Designing a minibinder against a polymerase beta nucleotidyltransferase domain-containing protein

The target: MTCDSRVQPLLRNIVEQAKGDATILAVMLFGSTARGEQHPDSDVDICLVLEPGTYAPEVLMDTRLGYLAAFPADIQIFQQLPIYIRQRVLKEGKVLWCRDEDALYDLAWRTVQAFDDFKPLYDRYLDEVARDRP

The starting binder, a helical protein of 67 residues: MSSRARKFFRELKRELVRFREENEDDEDDEDVRKRFKVFLIANLRQAEKSAGFSLDEAFKFLVELLS

Predicted complex (target, then binder):
Amino acid sequence: MTCDSRVQPLLRNIVEQAKGDATILAVMLFGSTARGEQHPDSDVDICLVLEPGTYAPEVLMDTRLGYLAAFPADIQIFQQLPIYIRQRVLKEGKVLWCRDEDALYDLAWRTVQAFDDFKPLYDRYLDEVARDRP
Amino acid sequence: MSSRARKFFRELKRELVRFREENEDDEDDEDVRKRFKVFLIANLRQAEKSAGFSLDEAFKFLVELLS
């Protein structure tokens, strides 16, 4: 067990609620708890990833507030976060549950915005491959 | 880095060489980007199934590769 005994039931309960909510694509653990650096006073940081779609800001806030009211955790909505923070959630977070992995991969790709960096990385990879044994 | 990650990187490098050879004359950036997306995600999905990667490990790799 890498998680605090108080934290495991909390995460399980959040995931169970998200499973029953068709608007939720995934539940991610973020922040110090995801890095294994939690302190007794640290909040558990949860990022809810909603299904792809267009949402009124009120719908997103109502979803967030519903989870904040039900659980002693810091709840964020992925689609409300600045793009830099979304990338950090993907890089450092843990996926606790996901409804549709293909949809989540597509969202991750769009978040990273990879093409402007594609050619330098591709050329670097080819240089490394040229040094590998056949 | 785990032994699974090293094996995955070696296999991905071979597939990236193949990808480049198949696209070396293509000047349509949007089409290349779409094909690269499909190629990369397919390989990450395969790594999950065959090499035991978690989604977390796949997403970390994706972010580190592309940012």

The site is largely helical. One target helix presents acidic Glu101, Asp102 and Asp106, aromatic Tyr105 and Trp109, and aliphatic Leu104, Ala108 and Val112. Nearby lie Leu90, Lys91, Lys94 and Val95. Below, residues numbered above 67 are always the target's, and the rest are the binder's. All structures and outcomes here come from modeling, so any statement about binding is a prediction, never a measurement.

1. What happens with F9Y and F59L, when binder Phe9 only grazes target Tyr125 and Phe59 rests against Val95, Leu104, Tyr105 and Ala108? The pair is favored by the calculation and becomes the current lead. Tyr9 has no lasting contact, while Leu59 keeps Leu104 and Tyr105. Binder Leu55 now reaches Cys98 and Val63 reaches Val112, so the smaller side chain may let the third helix settle in.

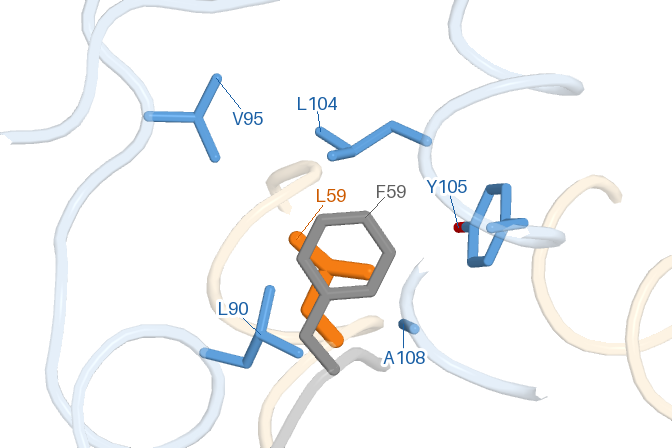
F59L beside target Leu90, Val95, Leu104, Tyr105 and Ala108, with the old side chain gray, the new one orange and the target's residues blue. These views use one predicted model apiece and draw its polar contacts as dashes; only those that persist from model to model count as bonds in the text.

2. Binder Glu48 touches and hydrogen-bonds to target Tyr105, close to the like charge of Glu101, and Asp56 leans on Lys94. How do the neutral amides of E48Q and D56N fare? The calculation disfavors them. Gln48 hydrogen-bonds to both Glu101 and Tyr105, and Asn56 to the Val95 backbone, but the Leu55 contact with Cys98 and the Lys60 contact with Lys91 disappear. The lost packing may outweigh the added bonds.

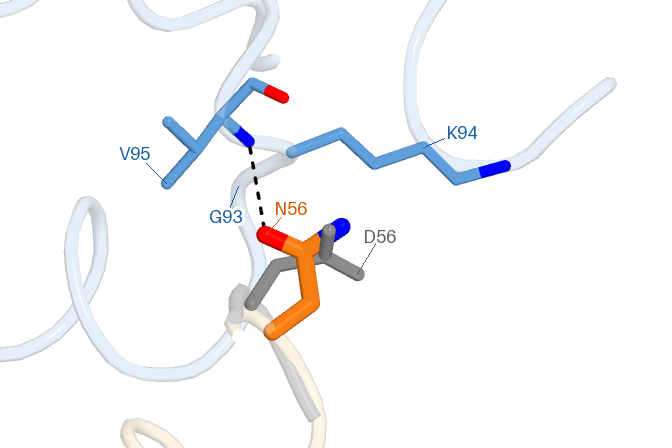
D56N with target Gly93, Lys94 and Val95.

3. What about K13R, R45W and A58F? Binder Lys13 forms a salt bridge with target Asp132, Arg45 forms them with Glu101 and Asp102, and both Arg45 and Ala58 touch Tyr105. This set is strongly disfavored, and the model cannot place the binder reliably. Plausibly, two new rings crowd Tyr105, while tryptophan gives up the pairing with the acids.

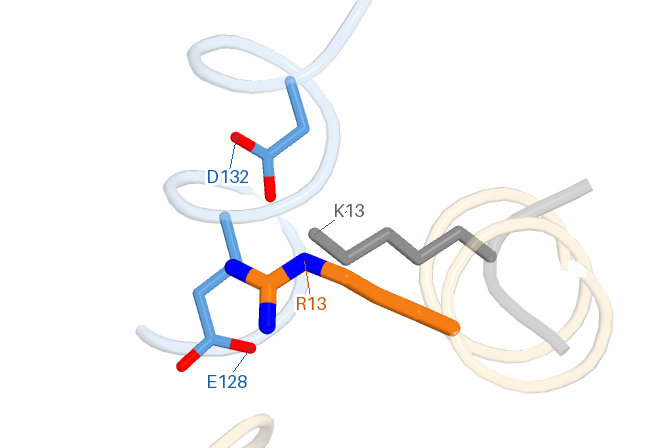
K13R, overlaid on the earlier design's pose, with target Glu128 and Asp132.

4. Binder Arg45 still pairs with target Glu101 and Asp102 and touches Tyr105, while the terminal Ser67 brushes Val112 and Arg124. Where do R45K and S67A take us? To a design the calculation favors, which becomes the current lead. Lys45 retains the Asp102 salt bridge and the Tyr105 contact, and Ala67 remains peripheral. With the Glu101 bridge gone, the contacts offer no clear explanation for the gain.

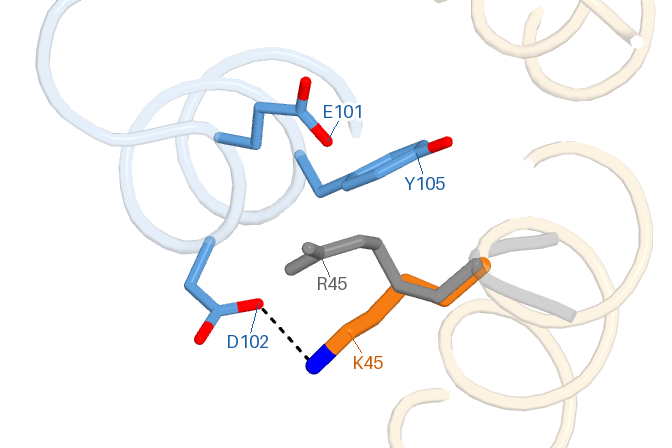
R45K with target Glu101, Asp102 and Tyr105.

5. How does the interface respond to F19R and E48W, which replace a ring lying against target Tyr122 and an acid hydrogen-bonded to Tyr105? The calculation disfavors the pair by a wide margin. Arg19 finds no stable partner, Trp48 lies against Glu101 and Tyr105, and the binder shifts. Binder Ile41 moves from Tyr105 to Trp109, Phe36 leaves Trp109, and Lys37 loses Asp106. Lys45 and Lys49 make new salt bridges, but these apparently cannot compensate for the displaced second helix.

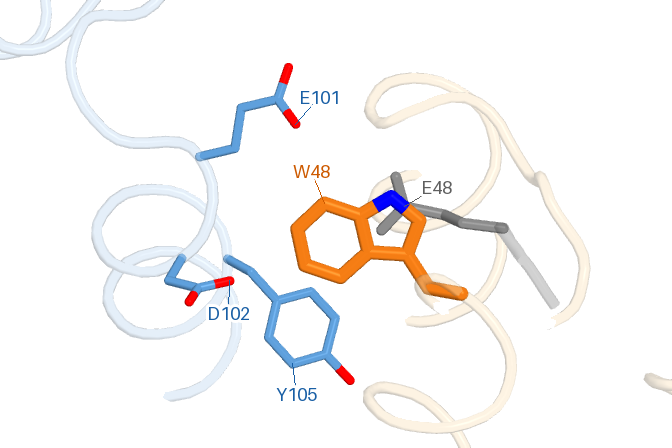
E48W with target Glu101, Asp102 and Tyr105.

6. Binder Lys34 has no regular partner, Phe36 touches target Trp109, Phe118 and Tyr125, and Lys60 lies against Lys91. What do K34E, F36K and K60M bring? This round is favored and supplies the current lead. Glu34 stays free, Lys36 keeps only Trp109, and Met60 keeps Lys91. The first helix sheds contacts, but binder Asp56 and Glu64 gain salt bridges with Lys94 and Lys91, and Val63 reaches Gln87. Removing a positive charge beside the target's lysines may help, though the three changes cannot be separated.

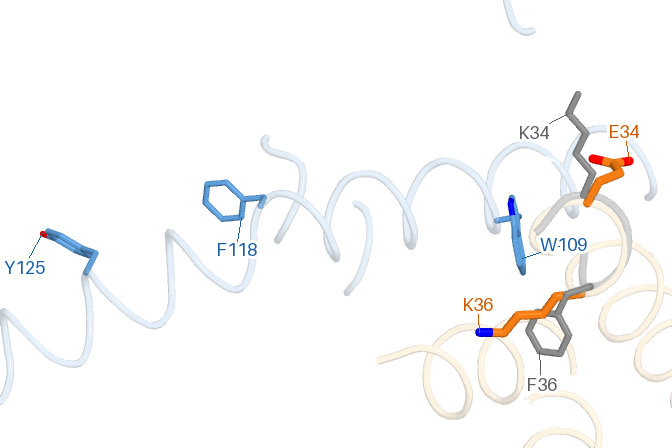
F36K and K34E with target Trp109, Phe118 and Tyr125.

7. What follows from K45R, L62I and L66S? Binder Lys45 engages target Asp102 and Tyr105, Leu62 covers Ala108, and Leu66 meets Trp109 and Val112. The trio is heavily disfavored by the calculation. Arg45 keeps the same partners and Ile62 adds Tyr105, but binder Leu44 and Leu59 lose that ring. Ser66 touches Trp109 and makes a backbone hydrogen bond to Gln113, yet leaves Val112. A small polar side chain probably covers this nonpolar patch poorly, and isoleucine's branching may disturb its neighbors.

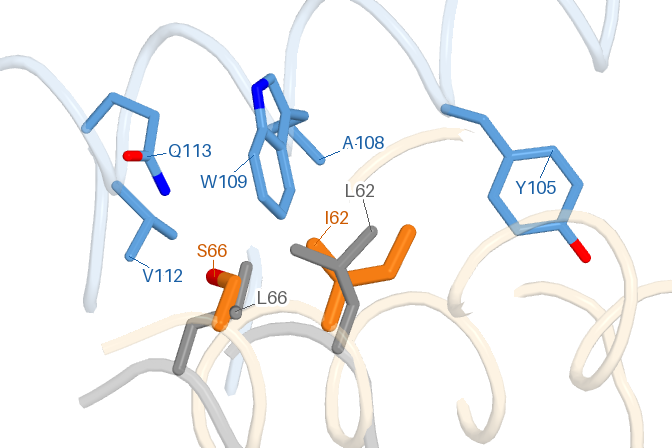
L66S and L62I with target Tyr105, Ala108, Trp109, Val112 and Gln113.

8. Binder Leu40 sits against target Trp109, and Ile41 against Tyr105. How does the model judge L40V and I41N? They are strongly disfavored, and no trustworthy binding arrangement emerges. Valine is shorter than leucine and asparagine is polar, so the pair likely strips hydrocarbon cover from both rings at once.

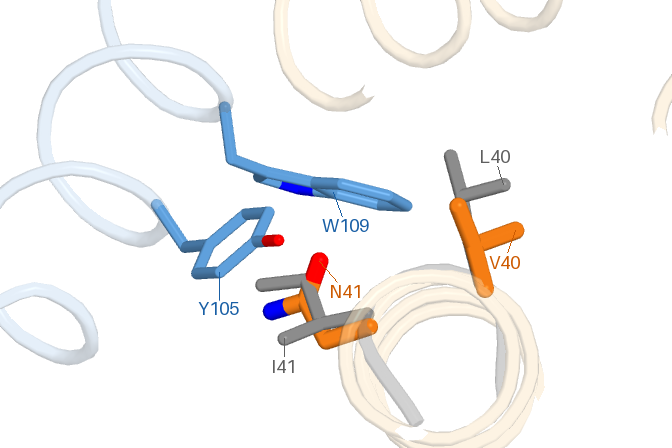
I41N and L40V with target Tyr105 and Trp109.

9. And I41Y, V63E and L66W? Binder Ile41 contacts target Tyr105, Val63 nestles among Gln87, Leu90 and Lys91, and Leu66 lies on Trp109 and Val112. The calculation sharply disfavors this combination and leaves the binder's position uncertain. Tyrosine and tryptophan may be too large for these places, and glutamate could be costly beside Leu90, even with Lys91 nearby.

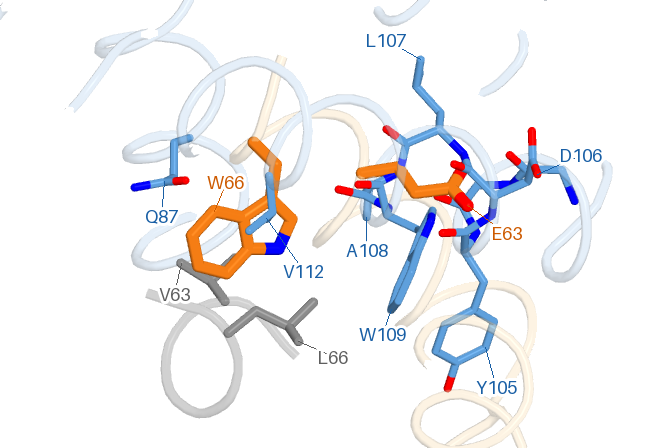
L66W and V63E, overlaid on the earlier design's pose, with target residues including Gln87, Tyr105, Ala108, Trp109 and Val112.

10. Binder Arg33 skims target Trp109, Lys36 rests on it, and Ala67 has no consistent contact. What do R33Q, K36M and A67N do? They are favored by the calculation and carried forward as the current lead. Met36 keeps Trp109, Gln33 lightly touches Trp109 and Gln113, and Asn67 grazes Gln87, Val112, Phe115 and Asp116. Uncharged side chains might suit the tryptophan's surroundings, but the contacts change too little to show the cause.

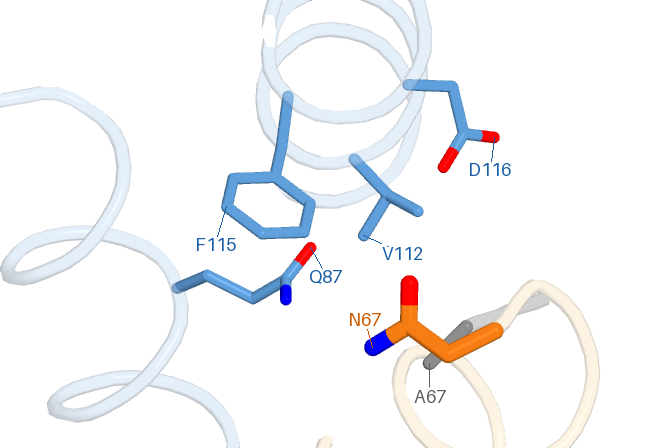
A67N with target Gln87, Val112, Phe115 and Asp116.

11. What is the effect of E48Q with L62K, given that binder Glu48 hydrogen-bonds to target Tyr105 and Leu62 covers Ala108? The design is strongly disfavored, with no dependable model of the complex. Lys62 is the likelier cause, since it would put a charge against a nonpolar surface, and round 2 included E48Q with a milder loss.

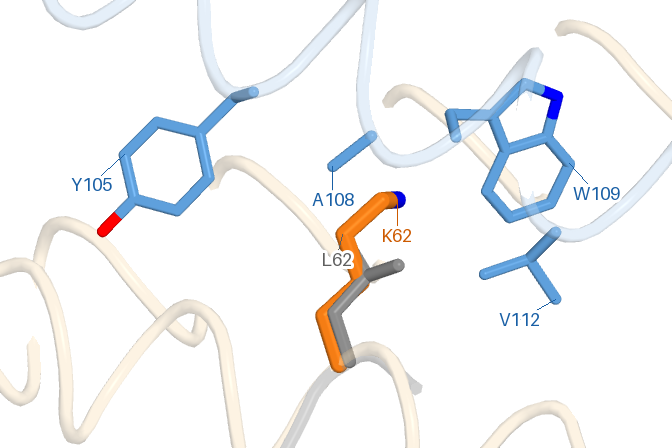
L62K with target Tyr105, Ala108, Trp109 and Val112.

12. Binder Ile41 touches target Tyr105, and Glu48 bonds to the same residue while facing acidic Glu101. How do I41L and the charge reversal E48K come out? The calculation disfavors them by a large margin. Lys48 does form a salt bridge with Glu101, Leu41 stays on Tyr105, and binder Leu62 gains Trp109. However, Tyr105 loses its hydrogen bond from position 48 and its contact with binder Leu44, which suggests that the fit around this ring matters more than the new charge pair.

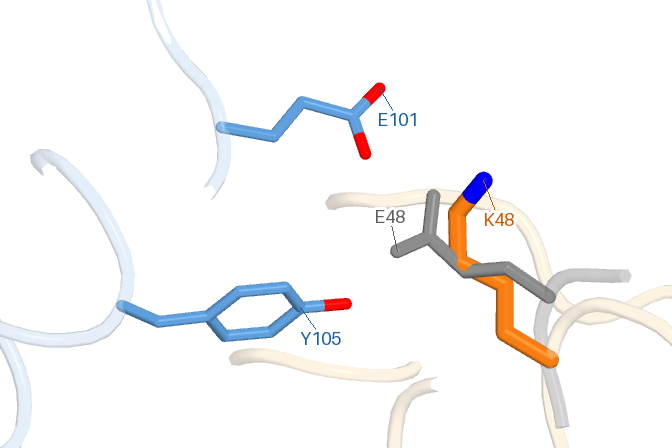
E48K with target Glu101 and Tyr105.

13. What if L44R joins E48Q and D56N? Binder Leu44 lies against target Tyr105, Glu48 hydrogen-bonds to it, and Asp56 pairs with Lys94. The result is heavily disfavored. Arg44 still touches Tyr105 and bridges to Glu101 and Asp102, Gln48 bonds only to Glu101, and Asn56 trades its salt bridge for a bond to the Val95 backbone. Binder Leu62 gains Tyr105 and Trp109, but Lys45 and Leu55 leave Tyr105, and Met60 leaves Lys91. New polar contacts seem to come at the expense of existing packing.

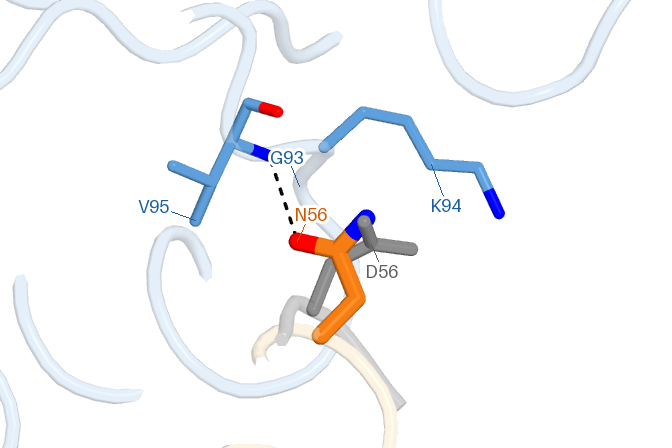
D56N with target Gly93, Lys94 and Val95.

14. Along the binder's third helix, Asp56 pairs with target Lys94, Met60 touches Lys91, and Leu62 meets Ala108. What becomes of the design with D56Y, M60S and L62V? It is strongly disfavored by the calculation, which finds no convincing placement. Serine and valine probably reach their partners less well, while tyrosine adds bulk and cannot form the salt bridge.

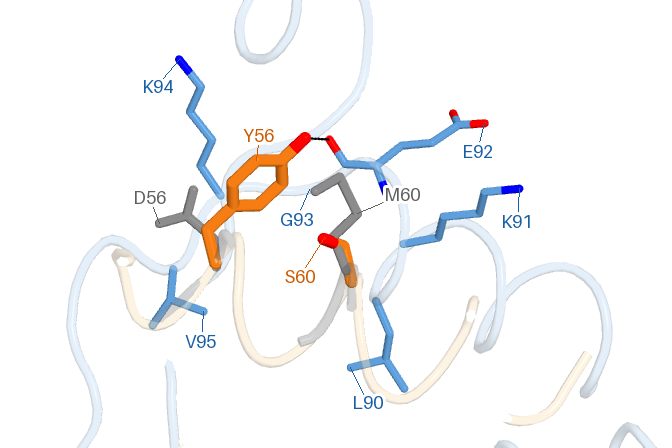
D56Y and M60S with the target stretch from Leu90 to Val95.

15. How about Q33Y, E48Q and L66F? Binder Gln33 brushes target Trp109 and Gln113, Glu48 bonds to Tyr105, and Leu66 contacts Trp109 and Val112. The calculation is essentially indifferent, so the current lead stays. Tyr33 settles against Trp109 and Gln113 and hydrogen-bonds to the tryptophan, Gln48 bonds to Glu101 and Tyr105, and Phe66 keeps leucine's partners. These changes appear tolerable together, although gains and losses could be cancelling.

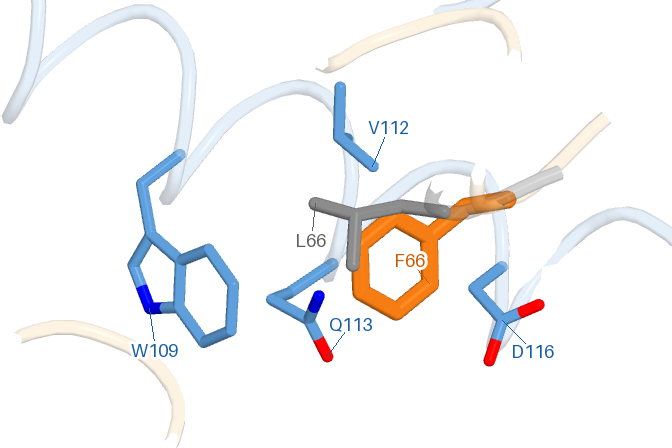
L66F with target Trp109, Val112, Gln113 and Asp116.

16. Binder Met36 rests on target Trp109, and Asp56 is salt-bridged to Lys94. What do M36K and D56S yield? The pair is neither favored nor disfavored to any clear degree, and the current lead is retained. Lys36 keeps Trp109, presumably through its hydrocarbon stem, as methionine did. Ser56 hydrogen-bonds to the Val95 backbone, which may make up for the lost salt bridge.

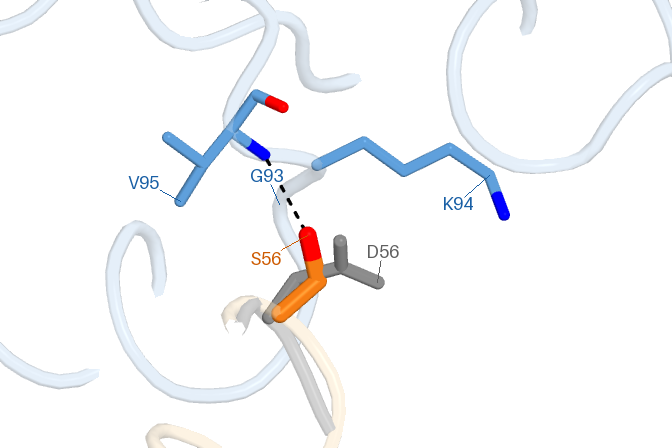
D56S with target Gly93, Lys94 and Val95.

The best design overall comes from round 10 and is strongly favored over the start, with a confidently predicted interface. It carries F9Y, R33Q, K34E, F36M, R45K, F59L, K60M and S67N.

Its sequence: MSSRARKFYRELKRELVRFREENEDDEDDEDVQERMKVFLIANLKQAEKSAGFSLDEALMFLVELLN

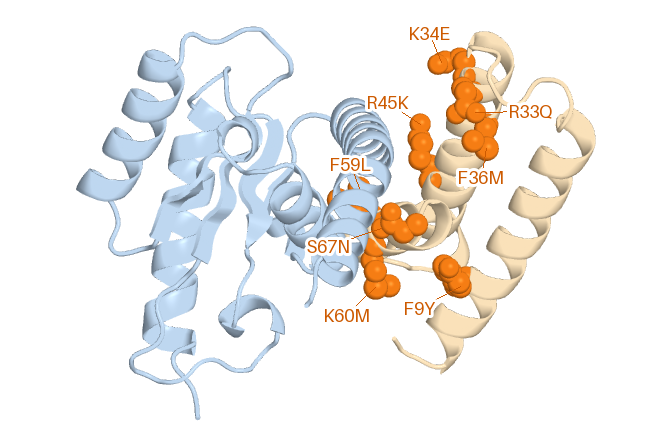
The whole final complex, with the target pale blue, the binder pale orange and the side chains that differ from the start as orange spheres.

So what does this target want? Every round combined changes, so the lessons for single positions are inferences. The predictions favor a binder whose second and third helices wrap target Tyr105 and Trp109 in mostly aliphatic side chains. Binder Ile41, Leu44, Leu55, Ala58 and Leu59 surround Tyr105, while Met36, Leu40 and Leu66 meet Trp109. Leu62 covers Ala108, and Val63 meets Leu90. Lysine appears acceptable at 36, and phenylalanine at 66.

Around this core, the predictions favor complementary charges: binder Lys37 and Lys45 facing target Asp106 and Asp102, and binder Asp56 and Glu64 facing Lys94 and Lys91, with uncharged Met60 alongside. Serine may also serve at 56. Position 48 appears to want a hydrogen bond to Tyr105, even with Glu101 close by.

The calculation disfavors designs that shorten the core side chains, make them polar or charged, or crowd Tyr105 with large rings. Even conservative replacements at 41 and 62 occur only in strongly disfavored designs. An extra salt bridge or hydrogen bond is not expected to strengthen binding if it costs the packing around Tyr105.